Scientist: The target is a glutaredoxin-like protein from Auchenorrhyncha: MEEKPKGLPRLKLYTKDPCPLCDELKEQLAPYQDRLQIVPVDITAPENSQYRKLYRYEIPVVFLEDRFVCKHRLDVSALERRLSQLEALQ

The starting antibody Fv, numbered sequentially along each chain, is: VH: QVQLVQSGAEVKKPGASVKVSCKASGYVFTYTFDHWVRQAPGQRLEWMGDIDDGDNFTGYNQKFKGRVTITRDTSASTAYMELSSLRSEDTAVYYCARGFFIPFLSWGQGTLVTVSS VL: DIVMTQSPLSLPVTPGEPASISCRSRQSLYDSFGNDDLAWYLQKPGQSPQLLIYKVSTKASGVPDRFSGSGSGTDFTLKISRVEAEDVGVYYCFQYNQIPLTFGGGTKLEIK

Predicted starting complex, target first:
């Protein structure tokens, strides 16, 4: 028997405040709340300094189940393609 | 289109400090980095550091450790670069530049700083 | 620091002829997003630098079609298919993969 994923696929959104592009992308993700577990990661928090070094010039950055999806602006086609692949495994 | 206007040329003696300003005008998205880049006569461009205009967090080129300070006055849309303990080798044109995904998308006109005794 | 090495240092060209500028980085510029973080700038005489190309091959707005970029990893090339008088200046490659951000030594393109 194939093992089911536990819960919704996890989307990590690397972000900070203020960040207008981050805010725009968060709004575009709102329709996905019942298909994704959206996990914002504040790169300015002290515990996240490694992500600030990596993503200082790149935010917002989106990963789905630890695989890169898009940066700067939401790529809906890439997100849907990847999300459909994960949903087909359920 | 963003326009960056820098303060005028300066002549300084060794050991002094200089503070160059960079005012942004025109159509401006409020989220970017203000970068500073210098060019000594006949030399390559050299990145000095930057400041995030949203939270004022700075990143510096370690070559200038302890001598460069980058600050920002958000209400004036102006960034500043201060270089202390000047030496003759600091004679250069100092540029500000703005960008977020491409760090140096827009450039100021340059400010000549001459350090001589 | 990622050392960027350009060649040639000086490039005299007859108008209408092609030009090619090489840039080598000491470390790979390949990022976590699948791109090489390399740009090209032109500094015309008496002017501030201007962006020509980023992500190796993407032309900036308003840049003529005669300019193209190629390469990957550590080896990159800027080409001008037919040099015009307005193309004179110093060309710099530039890496934005990691701080400190670093430039190549420059290639001075001149009309013969």
């Amino acid at each position: 028997m194939e093992e089911k994923p536990k819960g919704l696929p996890r989307l990590k959104l690397y972000t900070k405040d203020p960040c207008p592009l981050c805010d725009e992308l968060k709004e575009q993700l709102a329709p996905y709340q019942d298909r994704l577990q959206i996990v914002p990661v504040d790169i300015t928090a002290p515990e996240n300094s490694q992500y600030r070094k990596l993503y200082r010039y790149e935010i917002p950055v989106v990963f789905l189940e630890d695989r890169f999806v898009c940066k700067h602006r939401l790529d809906v086609s890439a997100l849907e393609r990847r999300l459909s692949q994960l949903e087909a495994l359920q | 289109q963003v326009q960056l206007v820098q303060s005028g040329a300066e002549v300084k003696k060794p050991g002094a400090s200089v503070k160059v300003s960079c005012k942004a005008s025109g159509y401006v998205f409020t989220y970017t980095f203000d970068h500073w880049v210098r060019q000594a006569p006949g030399q390559r461009l050299e990145w000095m550091g930057d400041i995030d205009d949203g939270d004022n967090f700075t990143g510096y080129n370690q070559k200038f450790k302890g001598r460069v300070t980058i600050t920002r006055d958000t209400s004036a849309s102006t960034a500043y670069m201060e270089l202390s303990s000047l030496r003759s080798e600091d004679t250069a044109v100092y540029y500000c530049a703005r960008g977020f995904f491409i760090p140096f998308l827009s450039w100021g006109q340059g400010t000549l700083v001459t350090v001589s005794s | 620091d990622i050392v960027m090495t350009q060649s040639p240092l000086s490039l005299p060209v007859t108008p209408g002829e092609p030009a090619s500028i090489s840039c080598r980085s000491r470390q790979s510029l390949y990022d976590s997003f699948g791109n090489d973080d390399l740009a090209w700038y032109l500094q015309k005489p008496g002017q501030s630098p201007q962006l020509l190309i980023y992500k190796v091959s993407t032309k900036a707005s308003g840049v003529p079609d005669r300019f193209s970029g190629s390469g990957s990893g550590t080896d990159f090339t800027l080409k001008i298919s037919r040099v015009e008088a307005e193309d004179v200046g110093v060309y710099y490659c530039f890496q934005y993969n990691q701080i400190p951000l670093t430039f190549g030594g420059g290639t001075k393109l001149e009309i013969k």

Which site is involved?

Colleague: It includes the target's loop residues K16, P18, R56, Y57 and H72, and helical P20, R52, K53 and Y55. All structures and binding outcomes here are computational predictions, not laboratory measurements.

Scientist: What does heavy-chain Y31->G/light-chain L101->R do?

Colleague: The starting design has no reliable placement, so its contacts are unknown. The pair is predicted to be tolerated, but the placement stays uncertain and the parent sequence is unchanged.

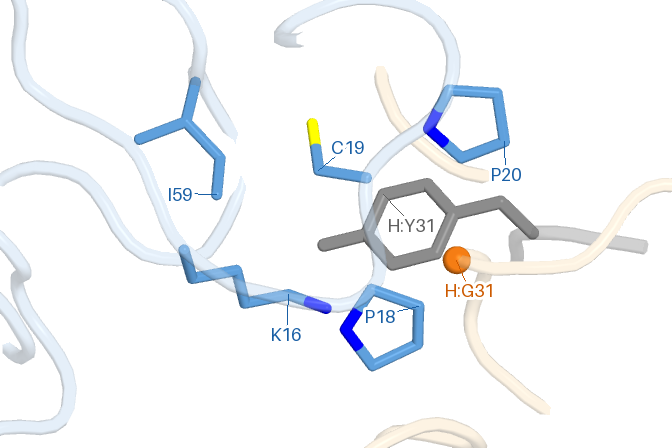
Heavy-chain Y31->G is shown with target P18 and P20, the old side chain gray, the new orange and the target blue. Dashes in these pictures mark polar contacts in a single prediction; the text follows the consensus of the predictions, so the two can differ.

Scientist: And heavy-chain F33->D/F101->Y?

Colleague: That is computed to be unfavorable, with no dependable contacts to explain why.

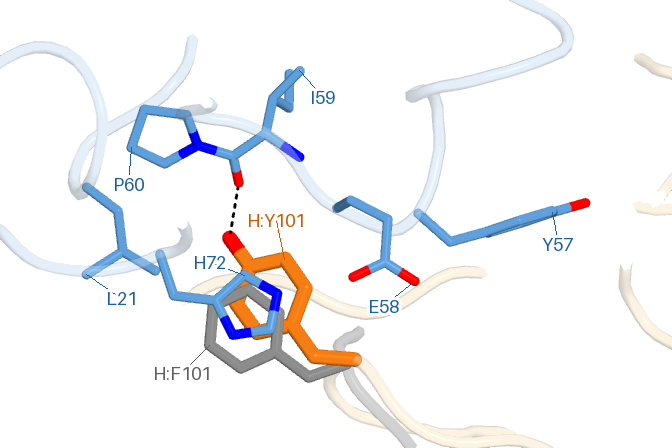
Heavy-chain F101->Y is shown with target L21, Y57 and H72.

Scientist: What about heavy-chain T30->Q/H35->G, in CDR-H1?

Colleague: This variant is expected to be a weaker binder, and its position remains unresolved.

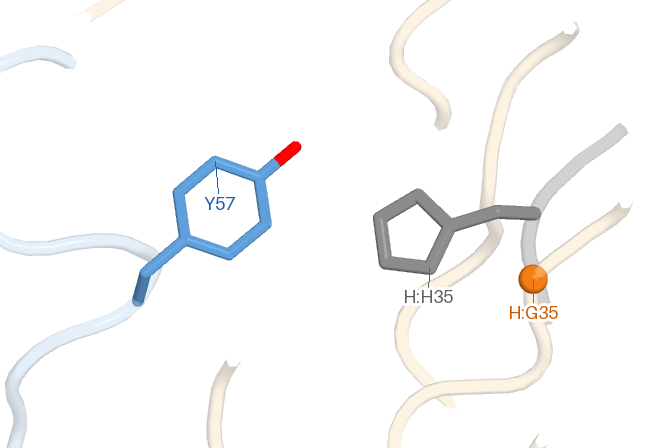
Heavy-chain H35->G is shown with target Y57.

Scientist: Suppose heavy-chain F33->E comes alone?

Colleague: It is predicted to be damaging. The aromatic ring may matter, though the structure is too uncertain to say how.

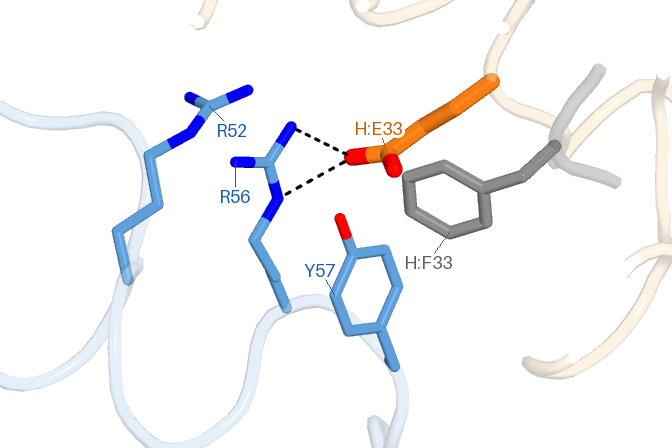
Heavy-chain F33->E is shown with target R52, R56 and Y57.

Scientist: Light-chain F33->Y, in CDR-L1, only adds a hydroxyl. Does that matter?

Colleague: It is computed to be unfavorable, for no visible structural reason.

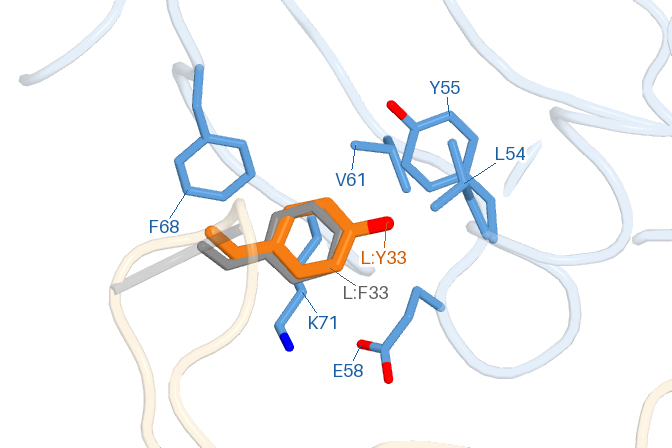
Light-chain F33->Y is shown with target Y55, F68 and K71.

Scientist: How about heavy-chain F101->L/light-chain I99->D, one in each CDR3?

Colleague: A weaker binder is expected, again without a settled orientation.

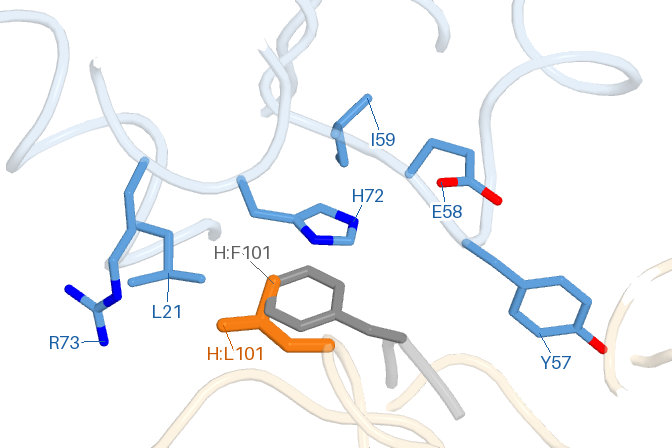
Heavy-chain F101->L is shown with target L21, Y57 and H72.

Scientist: And heavy-chain D50->F, in CDR-H2?

Colleague: Trading that acid for a ring is predicted to be damaging, with no trustworthy contacts to interpret.

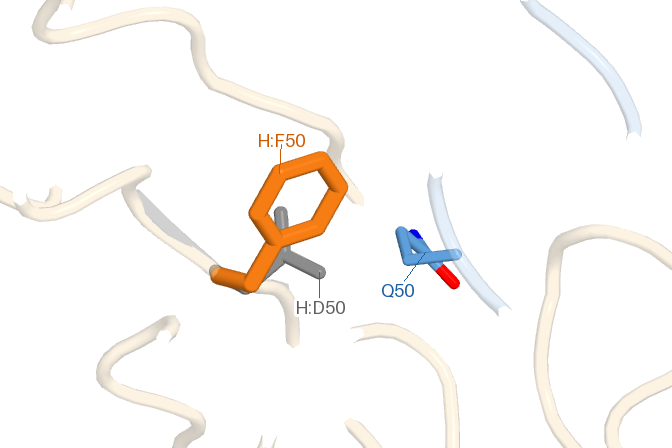
Heavy-chain D50->F is shown with target Q50, the old binder overlaid on the new pose.

Scientist: What happens with heavy-chain G59->E/light-chain I99->L?

Colleague: The modelled interface improves, and this becomes the parent sequence. The antibody now has a credible placement: heavy-chain E59 forms a salt bridge with target R52 and lies against R56, while light-chain L99 grazes target Y57. An acid plausibly suits these arginines, but either substitution could be responsible.

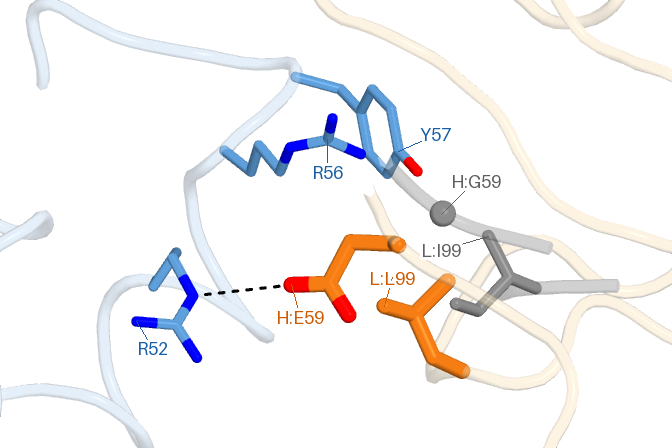
Heavy-chain G59->E/light-chain I99->L is shown with target R52, R56 and Y57.

Scientist: What about heavy-chain D50->Y/F101->L?

Colleague: Heavy-chain D50 makes a salt bridge with target R56 and a hydrogen bond to Y57, while heavy-chain F101 rests against target L21 and H72. The pair is computed to be highly unfavorable, and the placement becomes unreliable. Losing the aspartate's polar contacts is a plausible cause, though the leucine may contribute.

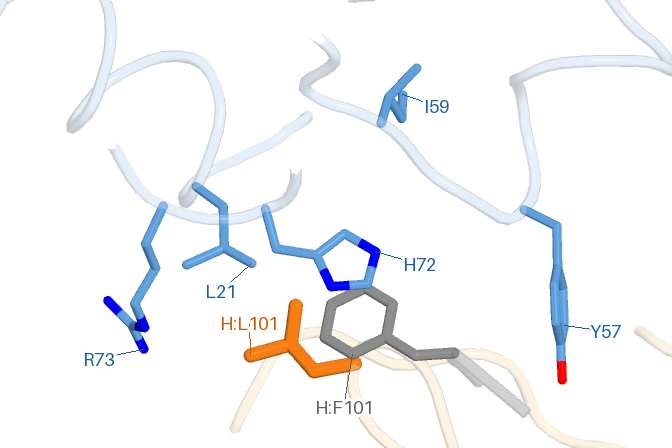
Heavy-chain F101->L is shown with target L21, Y57 and H72.

Scientist: Heavy-chain Y31 lies against target P18 and P20, and heavy-chain E59 pairs with target R52. What does Y31->G/E59->G do?

Colleague: The modelled interface deteriorates. The first glycine has no steady contact, and the second only brushes target R56. Giving up the proline packing and the salt bridge together probably explains it.

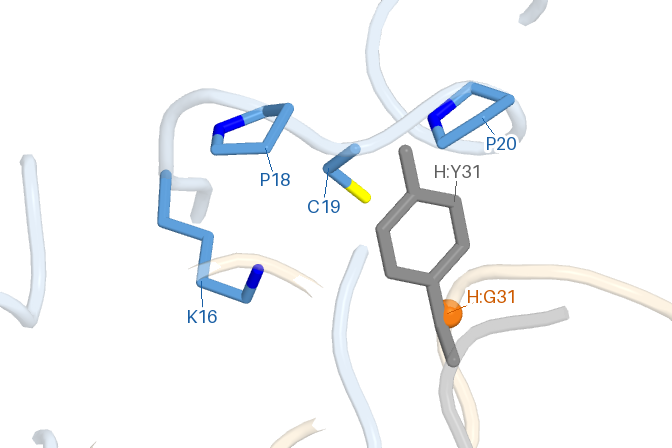
Heavy-chain Y31->G is shown with target P18 and P20.

Scientist: And heavy-chain I51->Y/light-chain L99->F?

Colleague: The old residues just skim target R56 and Y57, respectively. The variant is expected to be a much weaker binder, with no dependable placement. Either ring might crowd its surroundings, but the contacts cannot settle that.

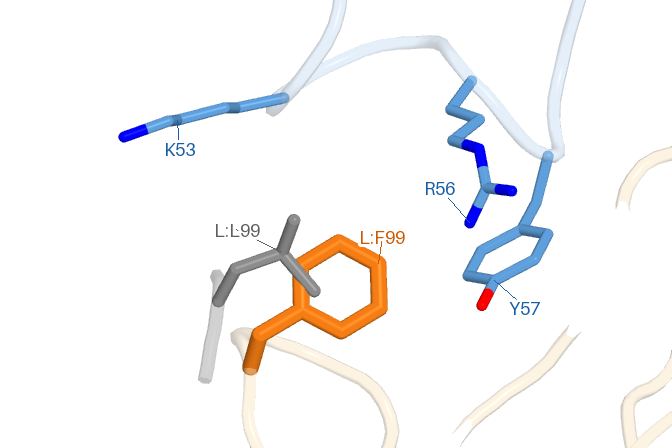
Light-chain L99->F is shown with target K53, R56 and Y57.

Scientist: What of heavy-chain Y31->F/F101->P, where the old rings meet the target's prolines and its L21 and H72, respectively?

Colleague: It is predicted to be tolerated, without displacing the parent sequence. Heavy-chain F31 keeps both proline contacts, while heavy-chain P101 only grazes target Y57. Apparently neither the hydroxyl at 31 nor the ring at 101 is essential.

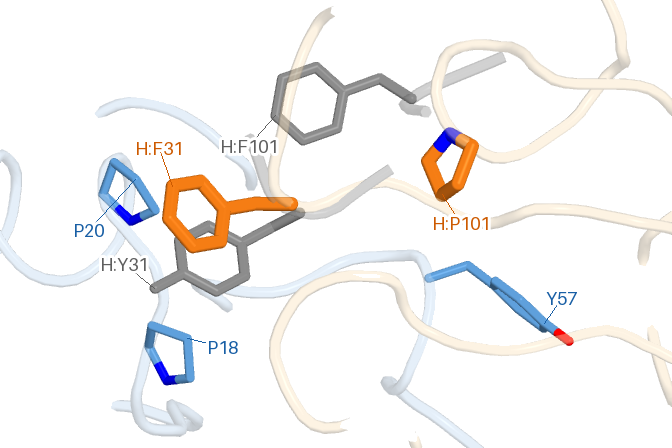
Heavy-chain Y31->F/F101->P is shown with target P18, P20 and Y57, the old binder overlaid on the new pose.

Scientist: How does heavy-chain G54->Y/F57->W fare?

Colleague: In this CDR-H2 pair, the glycine brushes target P18, and the phenylalanine touches target R52 and hydrogen-bonds through its backbone to R56. The modelled interface improves greatly, and both substitutions enter the parent sequence.

Heavy-chain Y54 covers target P18 and P20, taking over P18 from heavy-chain Y31. Heavy-chain W57 keeps the backbone bond and spreads across target K16, I43, T44, R56 and I59. Heavy-chain D55 also reaches target P18, and heavy-chain E59 adds a salt bridge to target R56. Broad rings probably bury more nonpolar surface, though their separate shares are unknown.

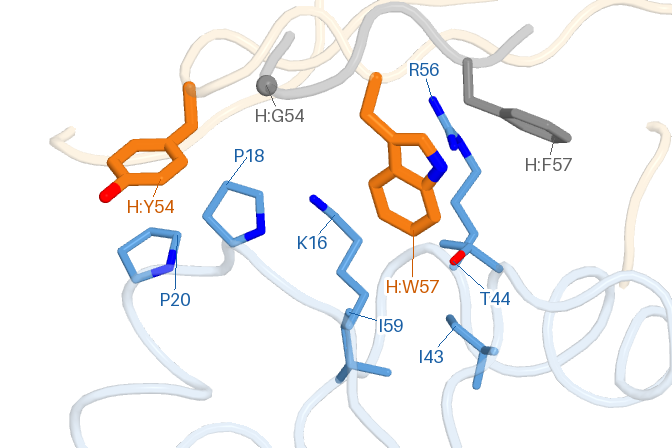
Heavy-chain G54->Y/F57->W is shown with target K16, P18, P20, I43 and R56.

Scientist: And heavy-chain F33->Y/light-chain L99->P?

Colleague: Heavy-chain F33 sits against target R56 and Y57. Light-chain L99 now touches both, plus target K53, with which it shares a backbone hydrogen bond. The pair is predicted to be severely damaging. The tyrosine keeps its packing and bonds to target R56's backbone, but the proline loses R56 and the K53 bond. Proline lacks an amide hydrogen and constrains the loop, making it the likelier cause, though it is not isolated.

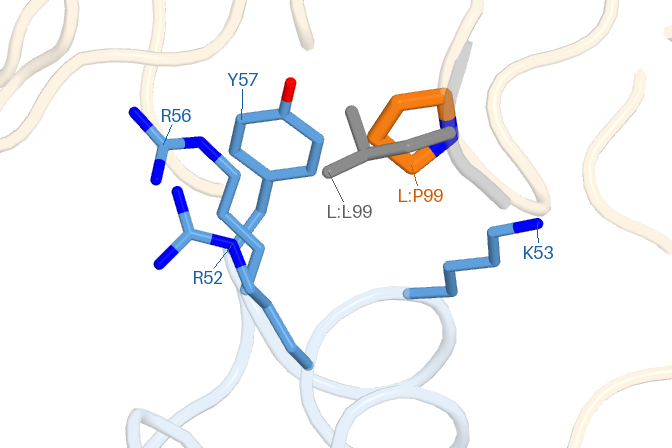
Light-chain L99->P is shown with target K53, R56 and Y57.

Scientist: What about heavy-chain E59->G alone, removing the salt bridges to target R52 and R56?

Colleague: That is computed to be neutral, and the parent sequence keeps its glutamate. The glycine scarcely reaches target R56, but heavy-chain W57 gains contact with target R52, perhaps compensating. Those salt bridges seem dispensable in this background.

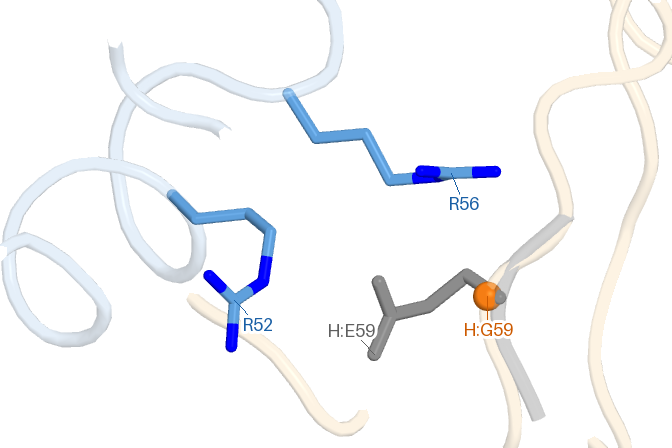
Heavy-chain E59->G is shown with target R52 and R56.

Scientist: Heavy-chain F101 now touches just target H72. What does F101->R do?

Colleague: It is predicted to be advantageous and joins the parent sequence. The arginine keeps that contact and hydrogen-bonds to the backbone of target Y57, while heavy-chain I102 settles against the same tyrosine. A long hydrogen-bond donor seems to offer something the ring cannot.

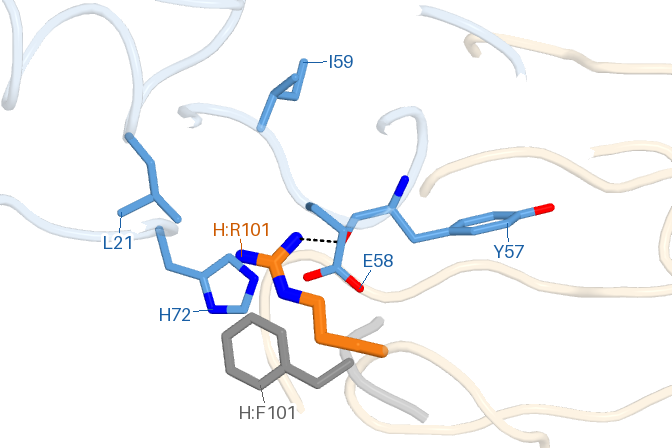
Heavy-chain F101->R is shown with target Y57 and H72.

Scientist: And heavy-chain F33->D/light-chain L101->F?

Colleague: Both old residues lie against target Y57, and the heavy-chain ring also meets target R56. The modelled interface deteriorates sharply. The aspartate forms a salt bridge with target R56 and the new phenylalanine still touches Y57, but heavy-chain positions 33 and 35 both lose that tyrosine. New polar contacts elsewhere apparently cannot offset disturbed packing around it.

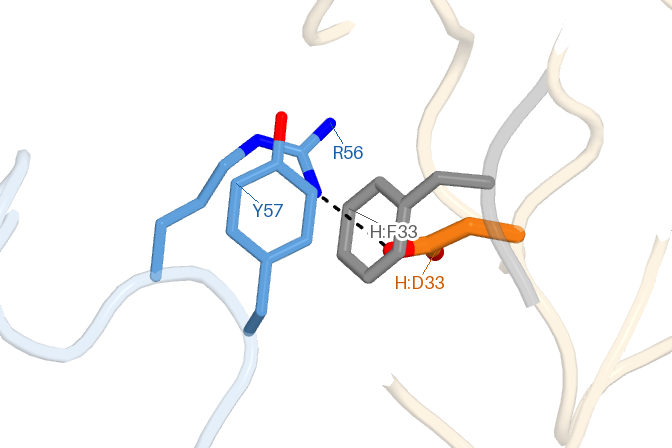
Heavy-chain F33->D is shown with target R56 and Y57.

Scientist: What about heavy-chain F33->L/D52->Y?

Colleague: The phenylalanine spans target R56 and Y57, and the aspartate skims R56. The variant is expected to be a weaker binder, so the parent sequence stands. The leucine holds only target Y57, while the tyrosine contacts R56 and bonds to its backbone. Heavy-chain W57 loses target I59 and light-chain S32 loses packing with target Y55, suggesting a shifted fit.

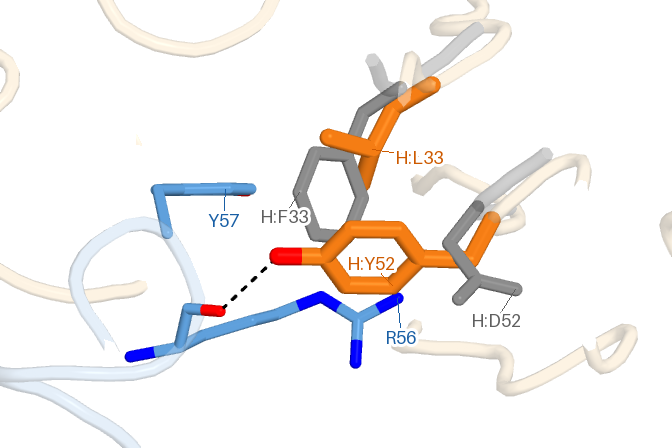
Heavy-chain F33->L/D52->Y is shown with target R56 and Y57.

Scientist: Which design is best overall?

Colleague: The one carrying heavy-chain G54->Y/F57->W/G59->E/F101->R and light-chain I99->L, expected to be a much stronger binder than the start, with a confidently modelled interface: VH: QVQLVQSGAEVKKPGASVKVSCKASGYVFTYTFDHWVRQAPGQRLEWMGDIDDYDNWTEYNQKFKGRVTITRDTSASTAYMELSSLRSEDTAVYYCARGFRIPFLSWGQGTLVTVSS VL: DIVMTQSPLSLPVTPGEPASISCRSRQSLYDSFGNDDLAWYLQKPGQSPQLLIYKVSTKASGVPDRFSGSGSGTDFTLKISRVEAEDVGVYYCFQYNQLPLTFGGGTKLEIK

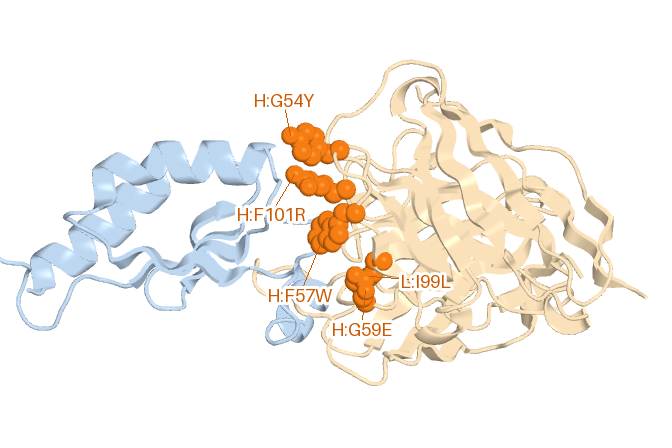
The final complex is shown with the target pale blue, the binder pale orange and the changed side chains as orange spheres.

Scientist: So what does this target want?

Colleague: The predictions favor enclosing target R56 and Y57 with a phenylalanine at heavy-chain 33, an acid at heavy-chain 50, and leucines at light-chain 99 and 101. They favor broad aromatics at heavy-chain 54 and 57, covering the target's prolines and the patch around I43, and an arginine at heavy-chain 101 to reach the backbone of target Y57. Light-chain F33 supplies further packing around target Y55 and F68, while the acid at heavy-chain 59 appears optional once the CDR-H2 aromatics are present.

They argue against replacing either chain's F33, putting aromatics at heavy-chain 50, or placing proline, phenylalanine or aspartate at light-chain 99, although much of that evidence comes from paired substitutions or uncertain placements. Here, an extra salt bridge seems a poor trade for close packing.